Designing a nanobody against an activator of Hsp90 ATPase homologue

The starting design is a 112-residue nanobody, and its target is an activator of Hsp90 ATPase homologue 1/2-like C-terminal domain-containing protein from Hyphomicrobiales. All structures and binding outcomes here are computational estimates, not measurements.

Target: MTRTLNAPRALVWKAWTEPEHIVRWWGPRNYTTKIIKQDVRVGGEWRYQQETPEGDAYVFIGKFLEVVEPEKLVNTFGVEGMFEDKTLVETHTFEERDGKTFYRSISRFDTIEERDGMVASGMEGGARESMDKLEELLADLQQA

Starting design: EVQLVESGGGLVQAGGSLRLSCVASGILRKDGLLAWYRQPPGNERDWVATIIMGYLWYADSVKGRFTVSRDNAKNTLYLQMNSLEPEDTATYYCWDKPNNIWGQGTLVTVSS

Backbone model:
């Protein structure tokens, strides 16, 4: 997935790494996000709770594998109680261009079938909602 | 109330393929957790695969052979099972976590 974000890379990095920002953009609209852990270092844990409007809750977890501020984050991705040691790995890269940030994400899966299933199940729609919320947050943060 | 109905089970020879369907008769949550479980004869129910927010997870025993997917327009969860082995013999159930509802199951028998 790629996206051009209308903000300096330093601000985008803060939005990805600081709990007070992550709670405002991470996840689908109308979900409530709590940050339980956000230890942005190699080997550090991240742990976010999401609660639906109906009161169902999911805890997403992972570890940071690479942290190269302000250009690259690599993390594992799983769900507490079910997928804590899974090998899904996300790579996030940030390039600054003309005062804006070119964002790219790449997900590595265990098999080609898992990748194709993710595309077929509409992952793109959920990721788009999170990216739309991020752009709204970045705009709010830049108002004077 | 949501109800889930599995279908597509049957008898297949080892190395064969089946596609299971789980059709919902109510509203499924778009980003909610949906899963496949299986219960081998005389054993406890084991986790097979999960889809949540478009992310997919598989038990180690089925990785590379099984694929889970969903079609929100049809309220349907699928399990494509390839390279079936006799140990895949089980009743397969779908589970919708937000409503905590299980289907009644569909039997898969893999003969050697």

Numbering is sequential along each chain, not by antibody convention. The binder's CDR2 covers a hydrophobic surface: its Ile52 meets target Tyr58 and Phe60, while its Tyr55 and Trp57 rest against target Phe77 and Leu88. CDR1 faces the target's acidic Glu54, Asp56 and Glu129, and CDR3 touches the target's Tyr58. Below, edited residues belong to the binder and their contact partners to the target.

1. Q: Trp57 lies against target residues including Phe77, Val79, Phe83 and Leu88, while Pro98 grazes Asp56 and Tyr58. What happens on changing tryptophan 57 to tyrosine and proline 98 to lysine?

A: The variant ranks worse than the start and cannot be placed reliably. Tyrosine may cover less hydrophobic surface, or losing proline may loosen CDR3.

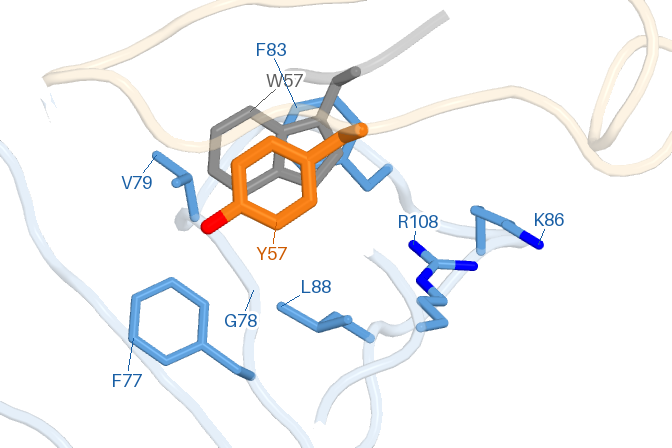
Tryptophan 57 to tyrosine near target Phe77, Phe83 and Leu88, with the old side chain gray, the new one orange and target residues blue. Throughout, dashed lines are the polar contacts of just the one model drawn; a bond that most other predictions lack is treated as absent in the text.

2. Q: Ile51 touches target Ser121, and Ile52 meets Tyr58 and Phe60. How do isoleucine 51 to leucine and isoleucine 52 to threonine fare?

A: Together they rank worse, with no dependable pose. Small, polar threonine may suit two aromatic rings poorly, though its effect is not isolated.

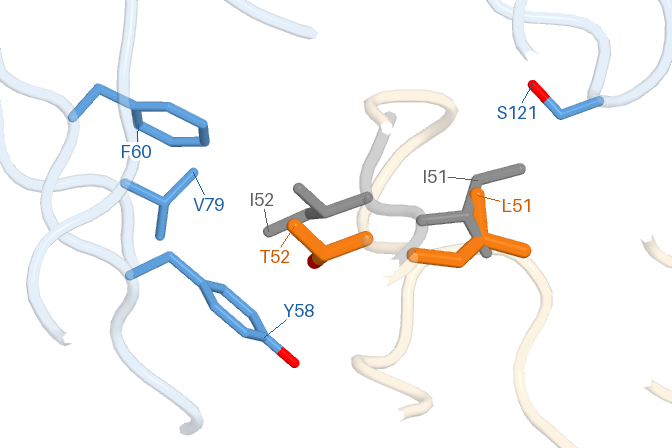
Isoleucine 52 to threonine and isoleucine 51 to leucine, with target Tyr58, Phe60 and Ser121.

3. Q: Gly32 brushes target Tyr58, Leu33 contacts Tyr58 and Met82, and Gly54 skims Met118, Ser121 and Met123. What follows from glycine 32 to serine, leucine 33 to lysine and glycine 54 to alanine?

A: This ranks worse, leaving the start as the best design so far. The pose is uncertain, but burying lysine's charge beside Met82 could be costly.

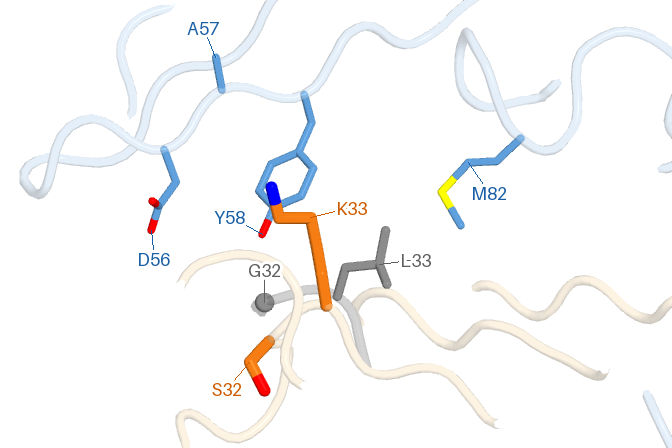
Leucine 33 to lysine and glycine 32 to serine, overlaid on the earlier pose near target Tyr58 and Met82.

4. Q: Ile52 sits on target Tyr58 and Phe60; Tyr55 touches Phe77, Leu88 and Met123 and hydrogen-bonds to Glu90. What about isoleucine 52 to leucine with tyrosine 55 to lysine?

A: The pair ranks better and is carried forward. Leu52 keeps both aromatic partners. Lys55 lays its hydrocarbon stem along Phe77 and Leu88 and forms a salt bridge with Glu90. That match of greasy stem and charged tip plausibly helps, though leucine may also contribute.

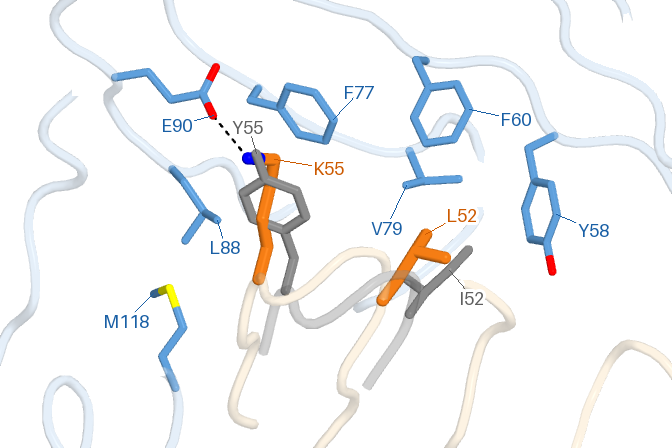
Tyrosine 55 to lysine and isoleucine 52 to leucine, with target Tyr58, Phe60, Phe77 and Glu90.

5. Q: Lys55 now pairs with target Glu90, and Trp57 covers the Phe77 patch while hydrogen-bonding to the Lys86 backbone. How does lysine 55 to tyrosine with tryptophan 57 to phenylalanine compare?

A: It ranks worse than the best design so far. The salt bridge and hydrogen bond disappear, and neither new ring holds Leu88. Any of these losses could matter.

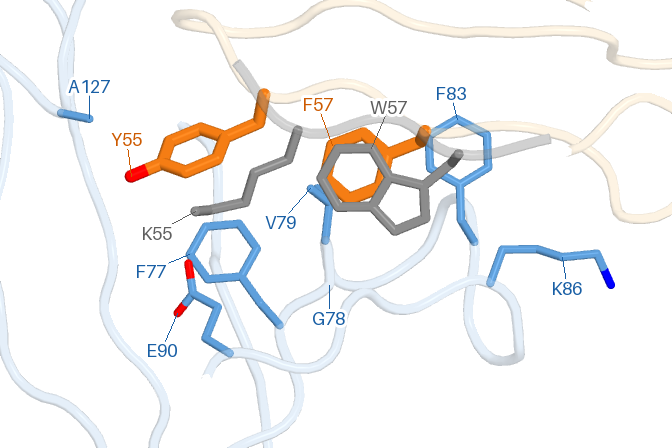
Tryptophan 57 to phenylalanine and lysine 55 to tyrosine, with target Phe77, Lys86 and Glu90.

6. Q: Asp31 touches target Pro28 and hydrogen-bonds to the Gly126 backbone, close to like-charged Glu129; Trp95 rests on Met82. What comes of aspartate 31 to valine and tryptophan 95 to asparagine?

A: The result ranks far worse and has no trustworthy placement. Losing a polar side chain and a large ring may outweigh any relief of charge repulsion.

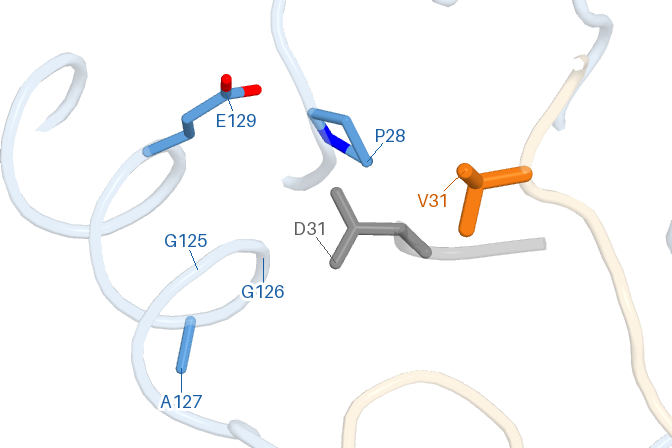
Aspartate 31 to valine, overlaid on the earlier pose near target Pro28, Gly126 and Glu129.

7. Q: Thr50 and Trp57 both touch target Phe83, with Trp57 extending to Phe77 and Leu88. What is the effect of threonine 50 to methionine and tryptophan 57 to methionine?

A: They rank far worse, and no clear pose emerges. Methionine may crowd position 50 or substitute poorly for a flat ring at 57.

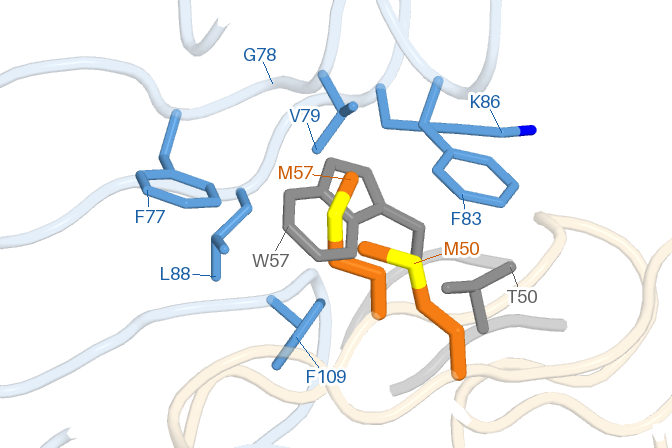
Tryptophan 57 and threonine 50, each to methionine, with target Phe77, Phe83 and Leu88.

8. Q: Arg29 forms a salt bridge with target Glu54, Asp31 meets Pro28 and Gly126, and Leu33 touches Tyr58, Met82 and Phe83. How do arginine 29 to phenylalanine, aspartate 31 to asparagine and leucine 33 to phenylalanine fare?

A: The trio ranks worse. Removing a positive charge beside Glu54 is one possible cause, but the pose is too uncertain to tell.

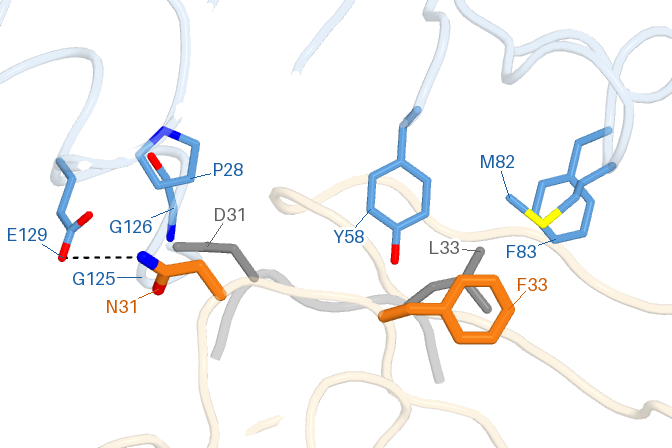
Aspartate 31 to asparagine and leucine 33 to phenylalanine, with target Pro28, Tyr58, Met82 and Glu129.

9. Q: Thr50 leans on target Phe83, and Ile51 just reaches Ser121. What happens with threonine 50 to leucine and isoleucine 51 to asparagine?

A: This round ranks far worse, without a reliable pose. Extra bulk at 50 is again a suspect, while a polar residue at 51 could disturb the nanobody's own packing.

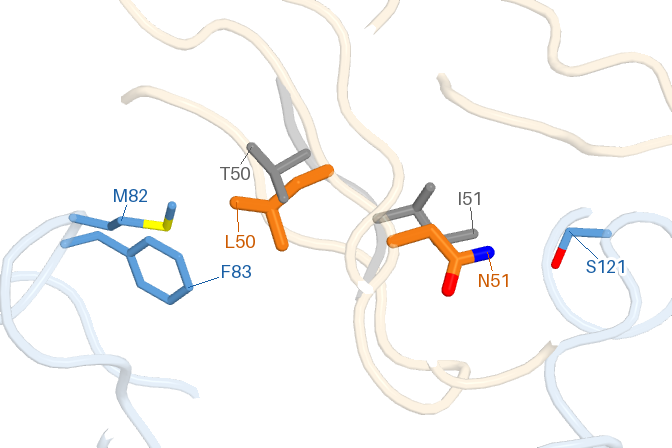
Threonine 50 to leucine and isoleucine 51 to asparagine, with target Met82, Phe83 and Ser121.

10. Q: Leu56 contacts target Met118; Lys97 touches Tyr58 and Met82 and forms a salt bridge with Asp56. What about leucine 56 to valine and lysine 97 to arginine?

A: The variant ranks worse. Val56 loses Met118 and only grazes Phe109, while Arg97 retains just Tyr58. Both edits preserve chemical class, so altered reach and shape probably matter.

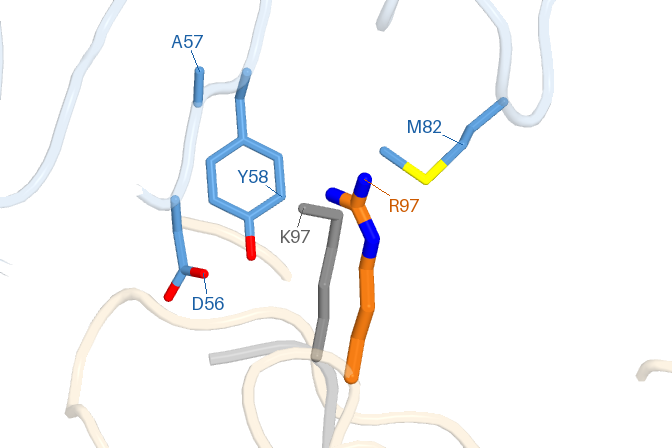
Lysine 97 to arginine, with target Asp56, Tyr58 and Met82.

11. Q: Arg29 touches target Tyr31 and pairs with Glu54, while Gly32 has no consistent partner. Where do arginine 29 to histidine and glycine 32 to methionine lead?

A: The design ranks about the same, and neither edit is kept. His29 hydrogen-bonds to Glu54, and Met32 reaches target Tyr31 and Tyr58, perhaps offsetting the lost salt bridge.

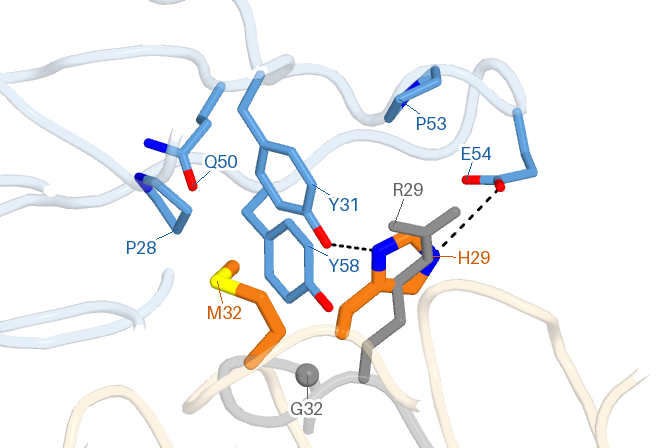
Arginine 29 to histidine and glycine 32 to methionine, with target Tyr31, Glu54 and Tyr58.

12. Q: Asp31 contacts target Pro28 and Gly126, and Gly54 brushes Met118 and Met123. How does aspartate 31 to serine with glycine 54 to valine compare?

A: It ranks roughly level, so the best design so far stands. Ser31 hydrogen-bonds to target Tyr31 and Glu54, and Val54 meets Met123 and Gly126. Losses elsewhere, including binder Trp57's hydrogen bond, may cancel these gains.

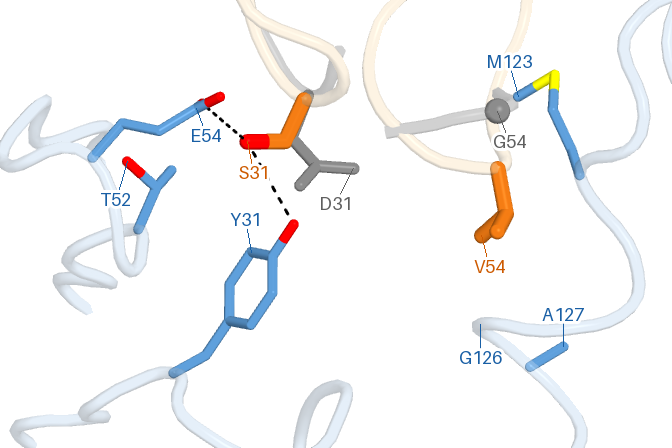
Aspartate 31 to serine and glycine 54 to valine near target Tyr31, Glu54 and Met123, with the old binder overlaid on the new pose.

13. Q: Leu33 touches target Tyr58, Met82 and Phe83; Trp57 also meets Phe83, along with the surface around Phe77. What follows from leucine 33 to phenylalanine and tryptophan 57 to phenylalanine?

A: The combination ranks far worse. Reshaping two neighbors of Phe83 together may spoil the fit, but there are no dependable contacts to confirm it.

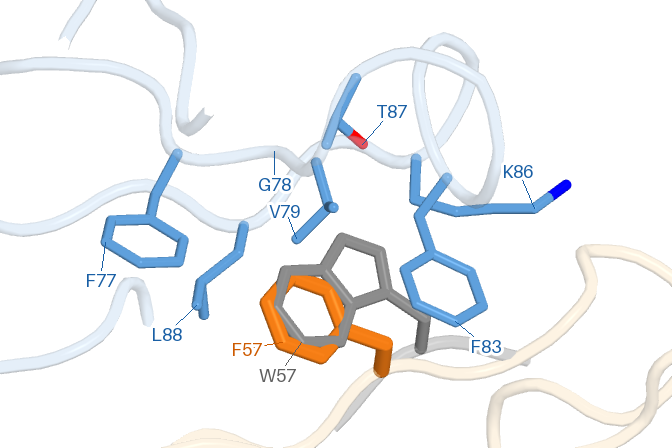
Tryptophan 57 to phenylalanine, with target Phe77, Val79, Phe83 and Leu88.

14. Q: Arg29 pairs with target Glu54, Ile51 skims Ser121, and Leu56 rests on Met118. What comes of arginine 29 to leucine, isoleucine 51 to valine and leucine 56 to aspartate?

A: These rank far worse and leave the placement unresolved. Removing a positive charge and adding a negative one probably suits this acidic surface poorly.

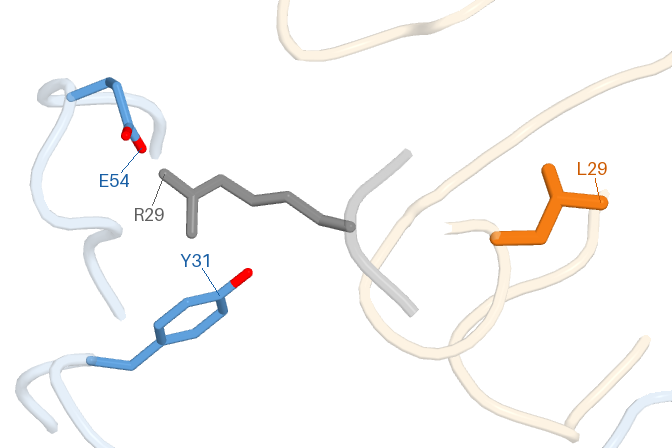
Arginine 29 to leucine, overlaid on the earlier pose near target Tyr31 and Glu54.

15. Q: Asp31 touches target Pro28 and Gly126 near Glu129, and Trp57 spans Phe77, Val79, Phe83, Lys86 and Leu88. How do aspartate 31 to tyrosine and tryptophan 57 to phenylalanine fare?

A: They rank better, and both are kept. The new tyrosine lies against target Pro28, Tyr31, Gly125 and Gly126 and hydrogen-bonds to Glu129, replacing a likely repulsion. Phe57 retains Phe77, Lys86 and Leu88. Since earlier variants with Phe57 rank worse, tyrosine seems the likelier contributor, though no round isolates it.

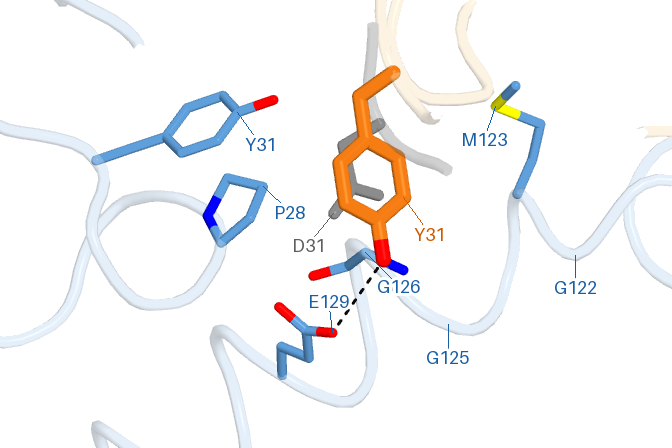
Aspartate 31 to tyrosine, with target Pro28, Tyr31, Gly126 and Glu129.

16. Q: Leu33 and Lys97 both touch target Tyr58 and Met82, while the binder's own Tyr58 grazes Lys86 and Glu114. What happens with leucine 33 to tryptophan, tyrosine 58 to lysine and lysine 97 to arginine?

A: This ranks better and becomes the best design so far. Trp33 spreads across target Tyr58, Val79, Gly81 and Met82, and Lys58 forms salt bridges with Asp110 and Glu114. Broader packing and complementary charge probably help. Arg97 hardly reaches the target and may simply be carried along.

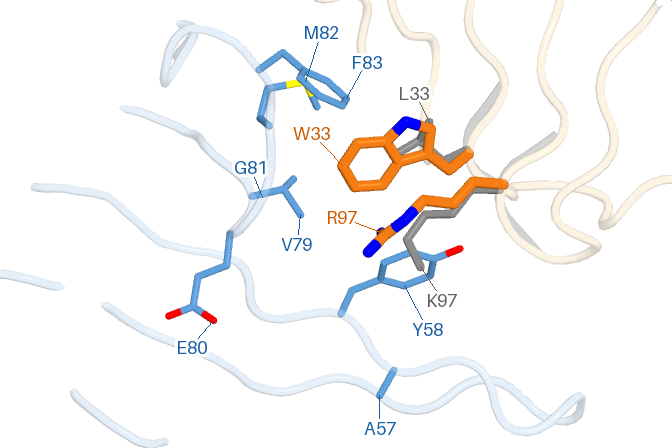
Leucine 33 to tryptophan and lysine 97 to arginine, with target Tyr58, Val79 and Met82.

17. Q: Gly54 only brushes target Met118 and Met123, as Pro98 does Asp56 and Tyr58. What about glycine 54 to leucine and proline 98 to asparagine?

A: The pair ranks better and is carried forward. Leu54 settles against Met123, and Asn98 hydrogen-bonds to Asp56 and Tyr58. Each seems to turn a marginal contact into a chemically matched one.

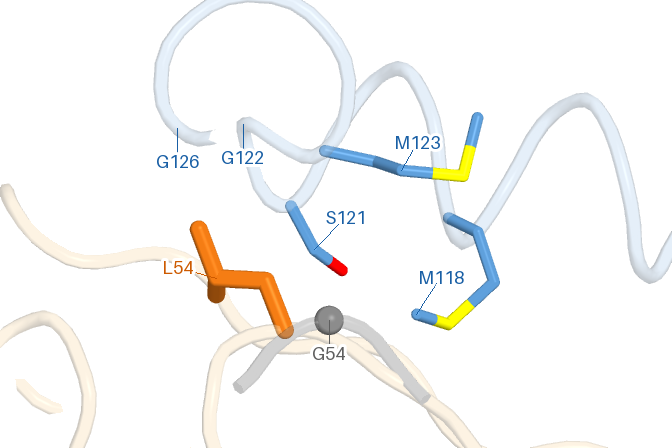
Glycine 54 to leucine, with target Met118, Ser121 and Met123.

18. Q: Arg29 now touches target Glu54 and pairs with Asp56; binder Tyr31 covers the Pro28 patch and hydrogen-bonds to Glu129. What is the effect of arginine 29 to asparagine and tyrosine 31 to valine?

A: The variant ranks far worse and is dropped. Its pose is unreliable, but asparagine cannot form the salt bridge and valine lacks tyrosine's ring and hydroxyl, so both edits may weaken CDR1's predicted hold.

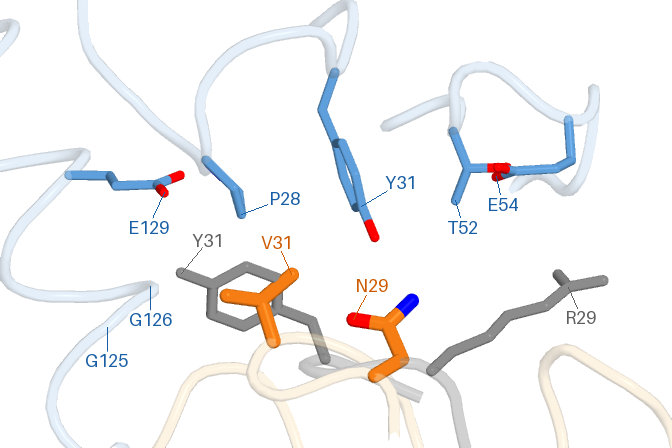
Tyrosine 31 to valine and arginine 29 to asparagine, with target Pro28, Glu54 and Glu129.

The overall best is the design from round 17, which combines the edits of rounds 4, 15, 16 and 17. It ranks far better than the start, and its interface is predicted with confidence.

Final design: EVQLVESGGGLVQAGGSLRLSCVASGILRKYGWLAWYRQPPGNERDWVATILMLKLFKADSVKGRFTVSRDNAKNTLYLQMNSLEPEDTATYYCWDRNNNIWGQGTLVTVSS

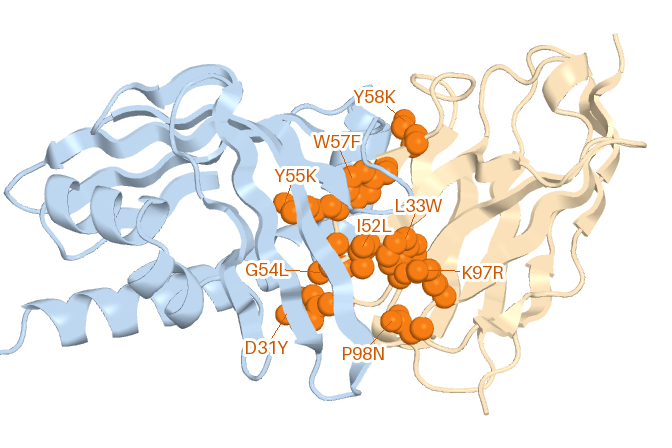
The final complex, with the target pale blue, the binder pale orange and side chains that differ from the start as orange spheres.

The predictions favor a hydrophobic center built mainly from CDR2. Binder Leu52 and Met53 cover target Phe60, binder Ile51, Leu54 and Leu56 engage target Met118 or Met123, and an aromatic ring at binder position 57 rests on target Phe77 and Leu88. In CDR1, they favor tryptophan at 33 against target Tyr58 and Met82, and tyrosine at 31 between target Pro28 and Glu129.

Around that center, they favor positive charges or hydrogen-bond donors facing the target's acids: binder Lys55 for Glu90, Lys58 for Asp110 and Glu114, and Arg29 and Asn98 for Asp56.

They disfavor designs with valine at binder position 31, lysine or phenylalanine at 33, bulkier residues at 50, small polar residues at 51 or 52, valine or aspartate at 56, or leucine, phenylalanine or asparagine at 29. Because every round combines edits, these preferences depend on context: Phe57 appears both in a variant that ranks far worse and in the overall best.